The target was a bacterial NRDE family protein.

Target sequence: MCSIVILRQSDNEWPLIIGANRDEMASRKCLPPGRHWEDRPHVFAGKDLEAGGTWLGINTEGLVVAIMNRMDTLGPMEDKRSRGELVLEALDHADASESLNALIEIEKDSYRGFNMFIGDNLNAYWIKSDESSSFIEYFNIPDGLSMITAYDRNDISSGRIKNYLSKFSLATTPEPSKDEWQDWETLLGSTYCHNNEPLSAMCVKTDIGFQTVSSCLIAVPGFQPNRGSKKPVFRYANGSPDIHSFEELEI

Starting minibinder sequence: GISLDDIIRDDPVMKYAEKEASKLRAKLAAGEATPEEEAKLQRLEAAADFYLRIYYGEDNARAYRRKIR

All structures and changes in binding described here were computed, not measured.

The first design carried Y16A, which removed a tyrosine in helix 2 of the binder that lay against target M25 and I208. It ranked about level with the starting design and was not kept. The alanine made no steady contact, and the binder shifted: its V13, A17 and L44 lost contacts, while its F50 gained target L199, T206 and F210. These gains may have offset the losses.

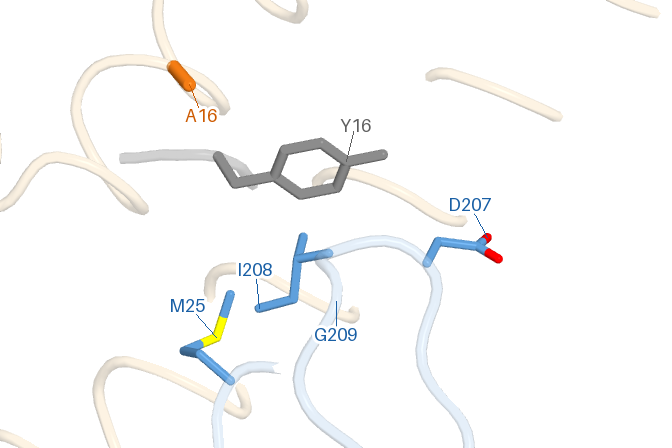
Y16A near target M25 and I208, with the old side chain in gray, the new one in orange and target residues in blue. Each close-up shows one of several predicted models, with close polar atoms joined by dashes; only those that persist from model to model count as bonds in the text.

V13L lengthened a helix 2 side chain that rested on target M25, I208 and F210. The design was predicted to bind more weakly than the start, and its position on the target was uncertain. This hydrophobic patch may accommodate a compact valine more readily than a longer residue.

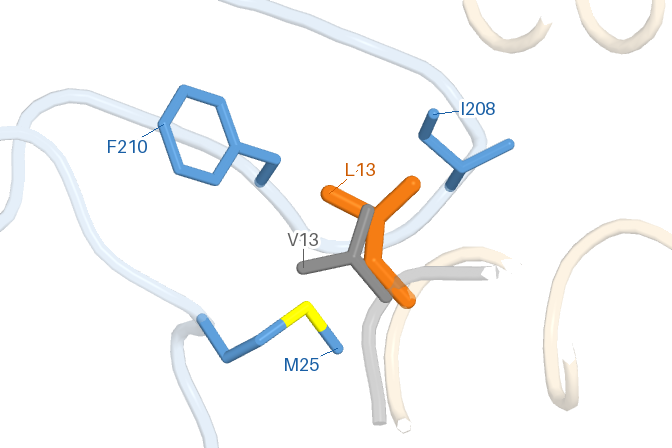
V13L beside target M25, I208 and F210.

In helix 3, Y55N replaced a tyrosine that touched target M1 and F210. The modelled interface improved, making this the best design so far. N55 formed backbone-to-backbone hydrogen bonds with target T73 and L74 and lay against L74. Binder I54 moved from target L199 to Y151, while binder F50 reached target L199 and binder K40 reached target D207. A smaller polar residue probably let the binder's backbone approach the target loop closely enough to pair with it.

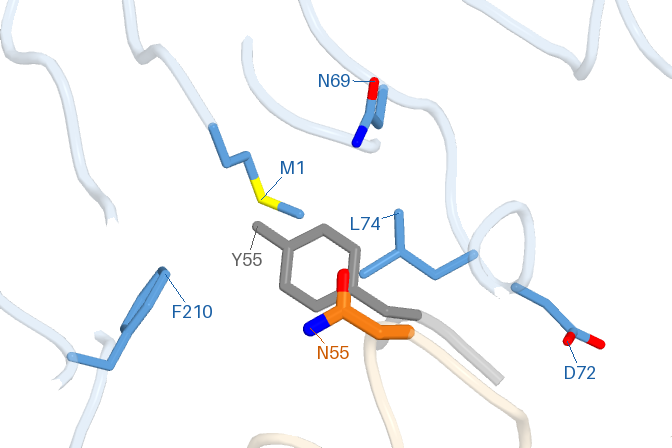
Y55N with target M1, N69, D72, L74 and F210.

Y16A was then applied to the Y55N design, in which the tyrosine contacted target M25, I208 and G209. The variant ranked far lower and could not be placed reliably on the target. In this background, the ring may have been needed to hold helix 2 in position.

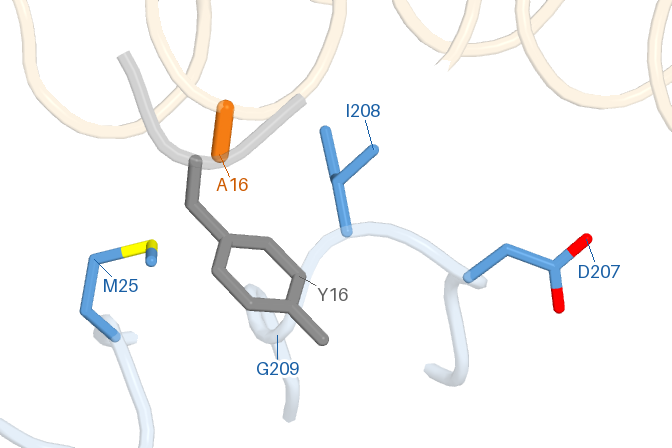
Y16A with target M25, D207, I208 and G209.

Y56Q exchanged a helix 3 tyrosine lying against target L74 and G75 for a flexible amide side chain. It came out far behind the Y55N design in the prediction, with no well-defined binding arrangement. Glutamine probably could not replace the broad surface that the ring offered to this target loop.

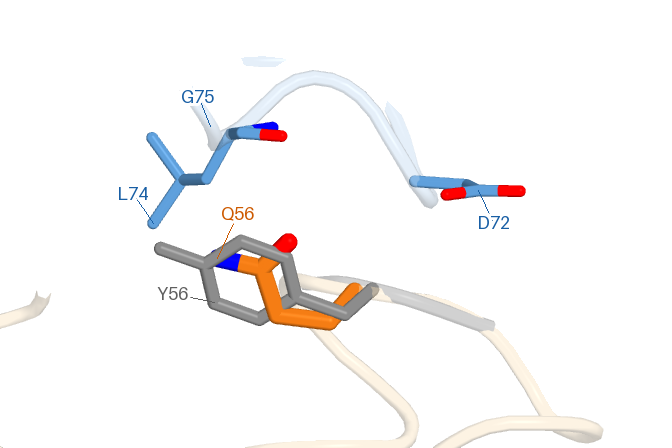
Y56Q near target D72, L74 and G75, with the variant laid onto the earlier design's pose.

V13W put tryptophan in place of the binder valine that met target M25, I208 and F210. Predicted binding was much weaker than for the best design so far, and the binder's placement was unresolved. Together with V13L, this suggested that the site had little room for added bulk, even when that bulk was hydrophobic.

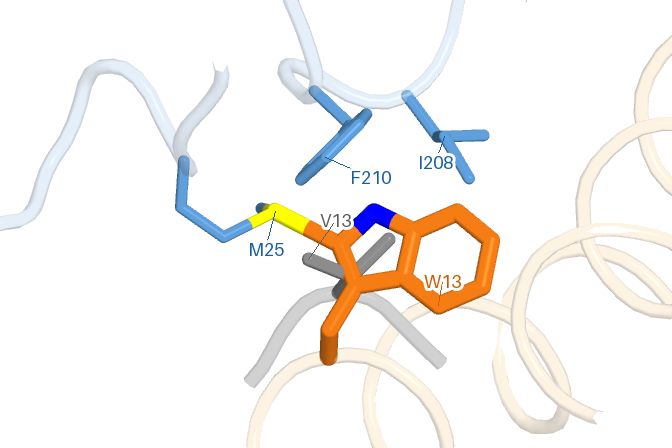
V13W beside target M25, I208 and F210.

The next substitution, I54W, altered a helix 3 isoleucine that touched target M71 and Y151 and shared a backbone hydrogen bond with target D72. The modelled interface deteriorated sharply, leaving no dependable structure of the complex. The large indole may have crowded the site and kept the two backbones apart.

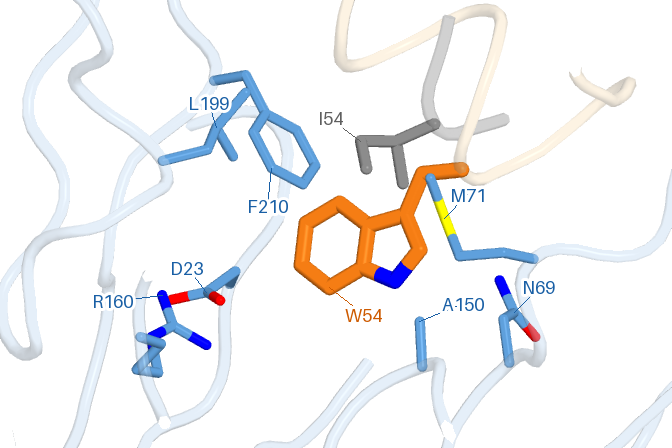
I54W among target N69, M71, A150, L199 and F210.

I54E placed a carboxylate at the same binder position, where isoleucine lay against target M71 and Y151. This design ranked far below the Y55N design and also lacked a reliable placement. Partly burying a charge against methionine and tyrosine would probably be costly. The two substitutions pointed to a need for a nonpolar side chain of moderate size.

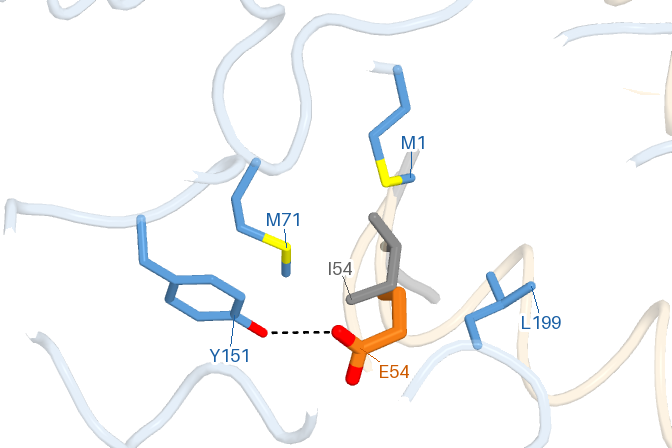
I54E among target M1, M71, Y151 and L199.

F50Y added a hydroxyl to the helix 3 ring that contacted target E197, P198 and L199. The design was predicted to bind more tightly, and F50Y/Y55N became the best design so far. Y50 kept the same partners, and binder I54 gained a contact with target M1. No new hydrogen bond accounted for the gain, although a more polar side chain may have suited the surroundings of target E197.

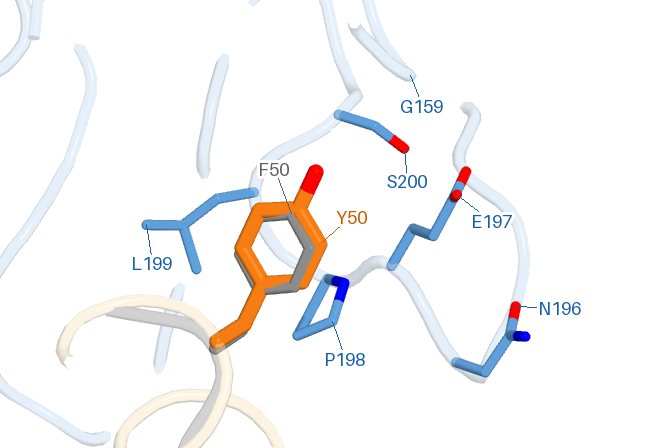
F50Y alongside target N196, E197, P198, L199 and S200.

S3D/N55Q changed a binder loop serine with no steady target contact and lengthened the asparagine whose backbone paired with target T73 and L74. The pair was expected to hurt binding greatly, and no trustworthy complex emerged. A longer side chain at position 55 could have disturbed the backbone pairing, but its effect could not be separated from that of the new charge at position 3.

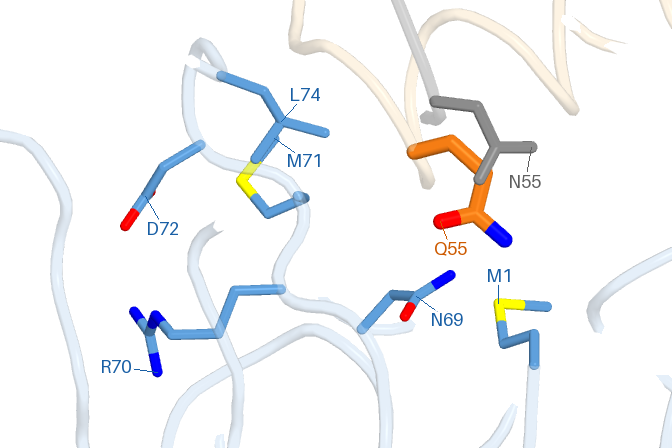
N55Q with target M1, N69, D72 and L74.

Y16A was next made in the F50Y/Y55N design, where the tyrosine again lay on target M25, I208 and G209. It came out far ahead in the prediction, and Y16A/F50Y/Y55N became the best design so far. A16 touched target I208, while binder V13 and A17 lost their packing against that residue and binder L44 lost target D207. These contacts did not explain the gain. The same substitution had been neutral in the starting design and strongly unfavorable with Y55N alone, so its predicted effect depended on the residues present in helix 3.

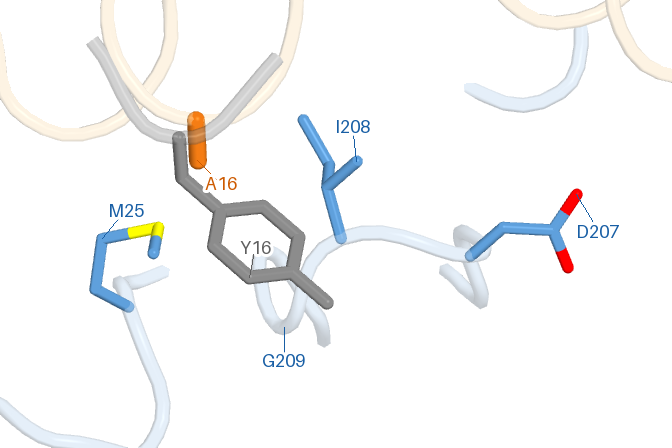
Y16A near target M25, D207, I208 and G209.

A17S/L44H introduced two polar residues around target I208, which A17 in helix 2 only grazed and L44 in helix 3 pressed against. The design ranked far lower than the best design so far. Both new residues contacted target I208, as did binder V13, and H44 also reached target D207. Binder A16 and K40 lost target I208 and D207, respectively. Polar groups were probably poor partners for the target isoleucine, though neither substitution was tested alone.

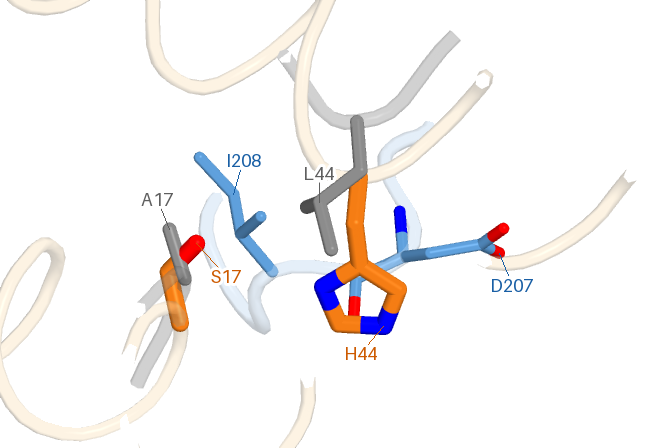
A17S/L44H around target D207 and I208.

L44K changed only the leucine, placing a positive charge where the binder had covered target I208. The variant was predicted to bind much more weakly, and its orientation on the target was uncertain. Any attraction to nearby target D207 apparently did not make up for the loss of leucine's nonpolar packing, a reading consistent with the L44H variant.

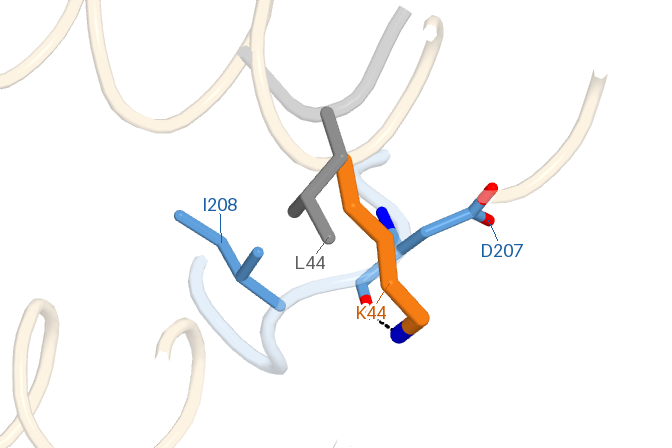
L44K beside target D207 and I208.

G57H added a side chain to a binder loop glycine that had only brushed target D72. The modelled interface deteriorated markedly. H57 lay against target L74 and the binder shifted, bringing its Q42 and R43 to target N196 and its V13 to target I208. Binder I2, V13 and A16 lost their respective contacts with target P76, F210 and I208. Glycine's small size or backbone freedom may have permitted a better fit than the new contacts could provide.

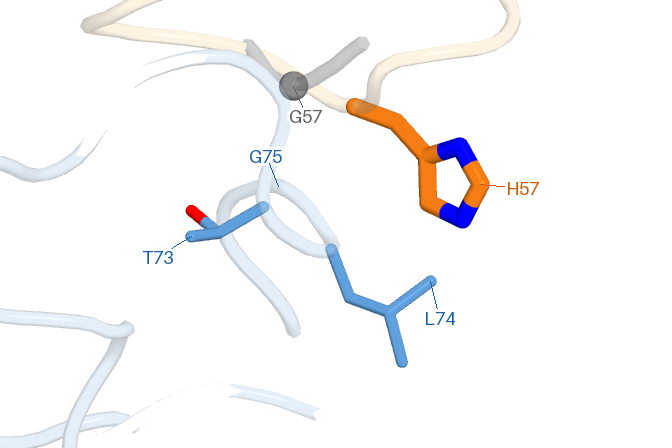
G57H near target T73, L74 and G75, with the old binder laid onto the new pose.

N55Y restored the starting tyrosine in place of the asparagine that touched target L74 and paired with the backbone of target T73 and L74. The reversion fell far behind the best design so far in the prediction. Y55 contacted target M1 and L74 and kept the backbone hydrogen bond to L74, but lost the one to T73. This supported the inference that a short side chain fitted better against this target loop.

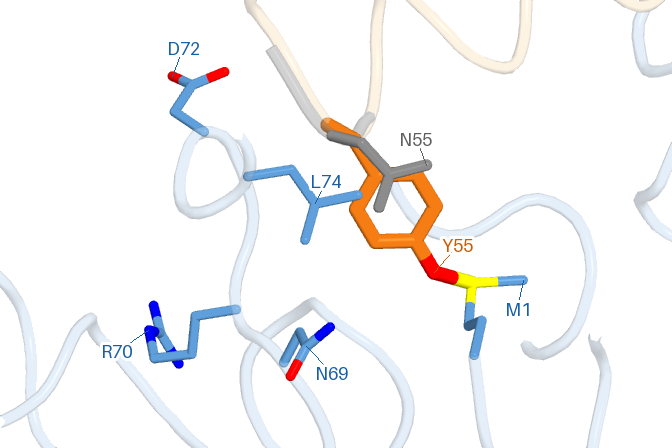
N55Y with target M1, N69, R70, D72 and L74.

D11M/R53V replaced two charged binder residues with nonpolar ones. D11, in a loop, had only grazed target L74, and R53 in helix 3 had made marginal contact with target M71 and Y151. The design ranked far lower than the best design so far, and the binder found no well-defined position. Such slight contacts did not explain so large a decline, which could not be assigned to either substitution. Valine's low helix propensity may have contributed.

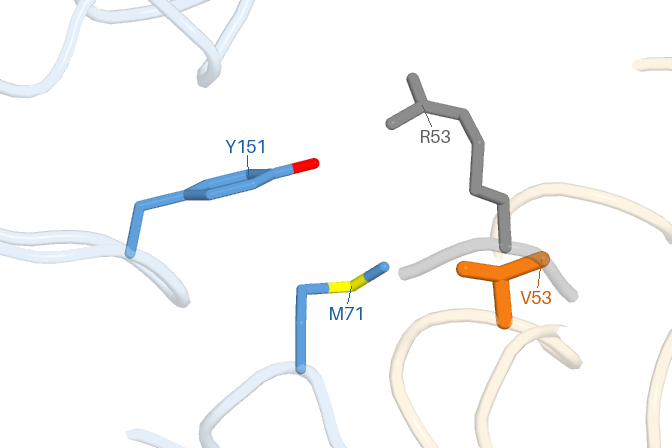
R53V near target M71 and Y151.

Y50E/N55D put two acidic residues into helix 3, replacing the tyrosine on target E197 and L199 and the asparagine paired with target T73 and L74. The design ranked higher and became the best design so far. E50 retained the tyrosine's partners and formed hydrogen bonds to the backbone of target L199 and S200, despite lying near the like charge of E197. D55 hydrogen-bonded to target N69 and paired its backbone with that of target D72. The binder shifted, so that its I2 left target P76 and made a backbone hydrogen bond with T73, while its I54 lost the one with target D72. Binder V13 and A17 regained target I208 as A16 lost it. Carboxylates are good acceptors for backbone NH and side-chain amide groups, and the new bonds may have outweighed the repulsion, but neither substitution could be credited alone.

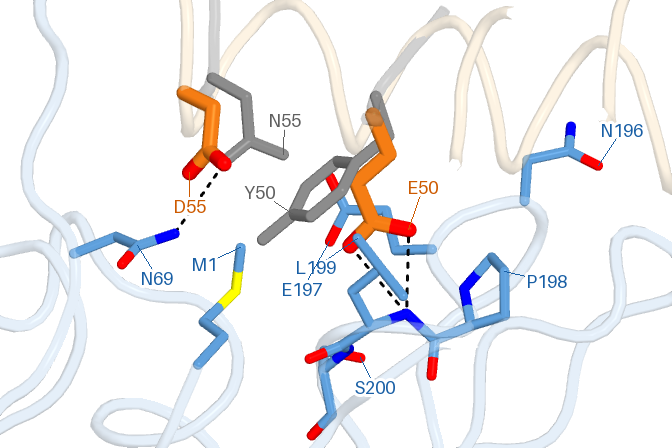
Y50E/N55D with target M1, N69, E197, L199 and S200.

The best design overall carried Y16A/F50E/Y55D relative to the start. It ranked far higher than the starting design, and its interface was predicted with confidence.

Final minibinder sequence: GISLDDIIRDDPVMKAAEKEASKLRAKLAAGEATPEEEAKLQRLEAAADEYLRIDYGEDNARAYRRKIR

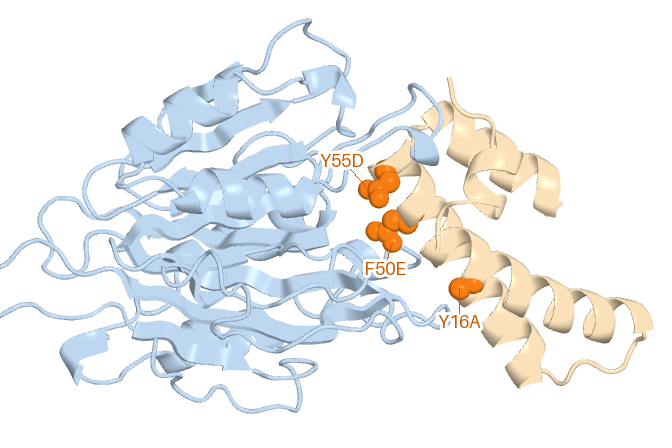
The whole final complex, with the target in pale blue, the binder in pale orange and the side chains changed by Y16A/F50E/Y55D as orange spheres.

The predictions favored a binder that covered target M25, I208 and F210 with nonpolar side chains of small to moderate size: V13 and A17 from helix 2 and L44 from helix 3. Helix 3 carried most of the remaining interface, with Y51 on target M1, L199 and F210, and I54 on target Y151 and L199. Its R43 and R53 formed salt bridges with target D207 and E197, respectively. Polar residues were preferred at binder position 50, beside the backbone of target L199 and S200, and short polar ones at position 55, near target N69 and D72, with glutamate and aspartate the best pair tried. Tyrosine was preferred to glutamine at position 56, where it ultimately hydrogen-bonded to target R112.

The predictions argued against added bulk at binder positions 13, 54, 55 and 57, and against lysine at 44 or glutamate at 54, where a charge would face nonpolar target residues. Alanine at position 16 was favored only after both 50 and 55 had changed, so that position had to be judged together with helix 3.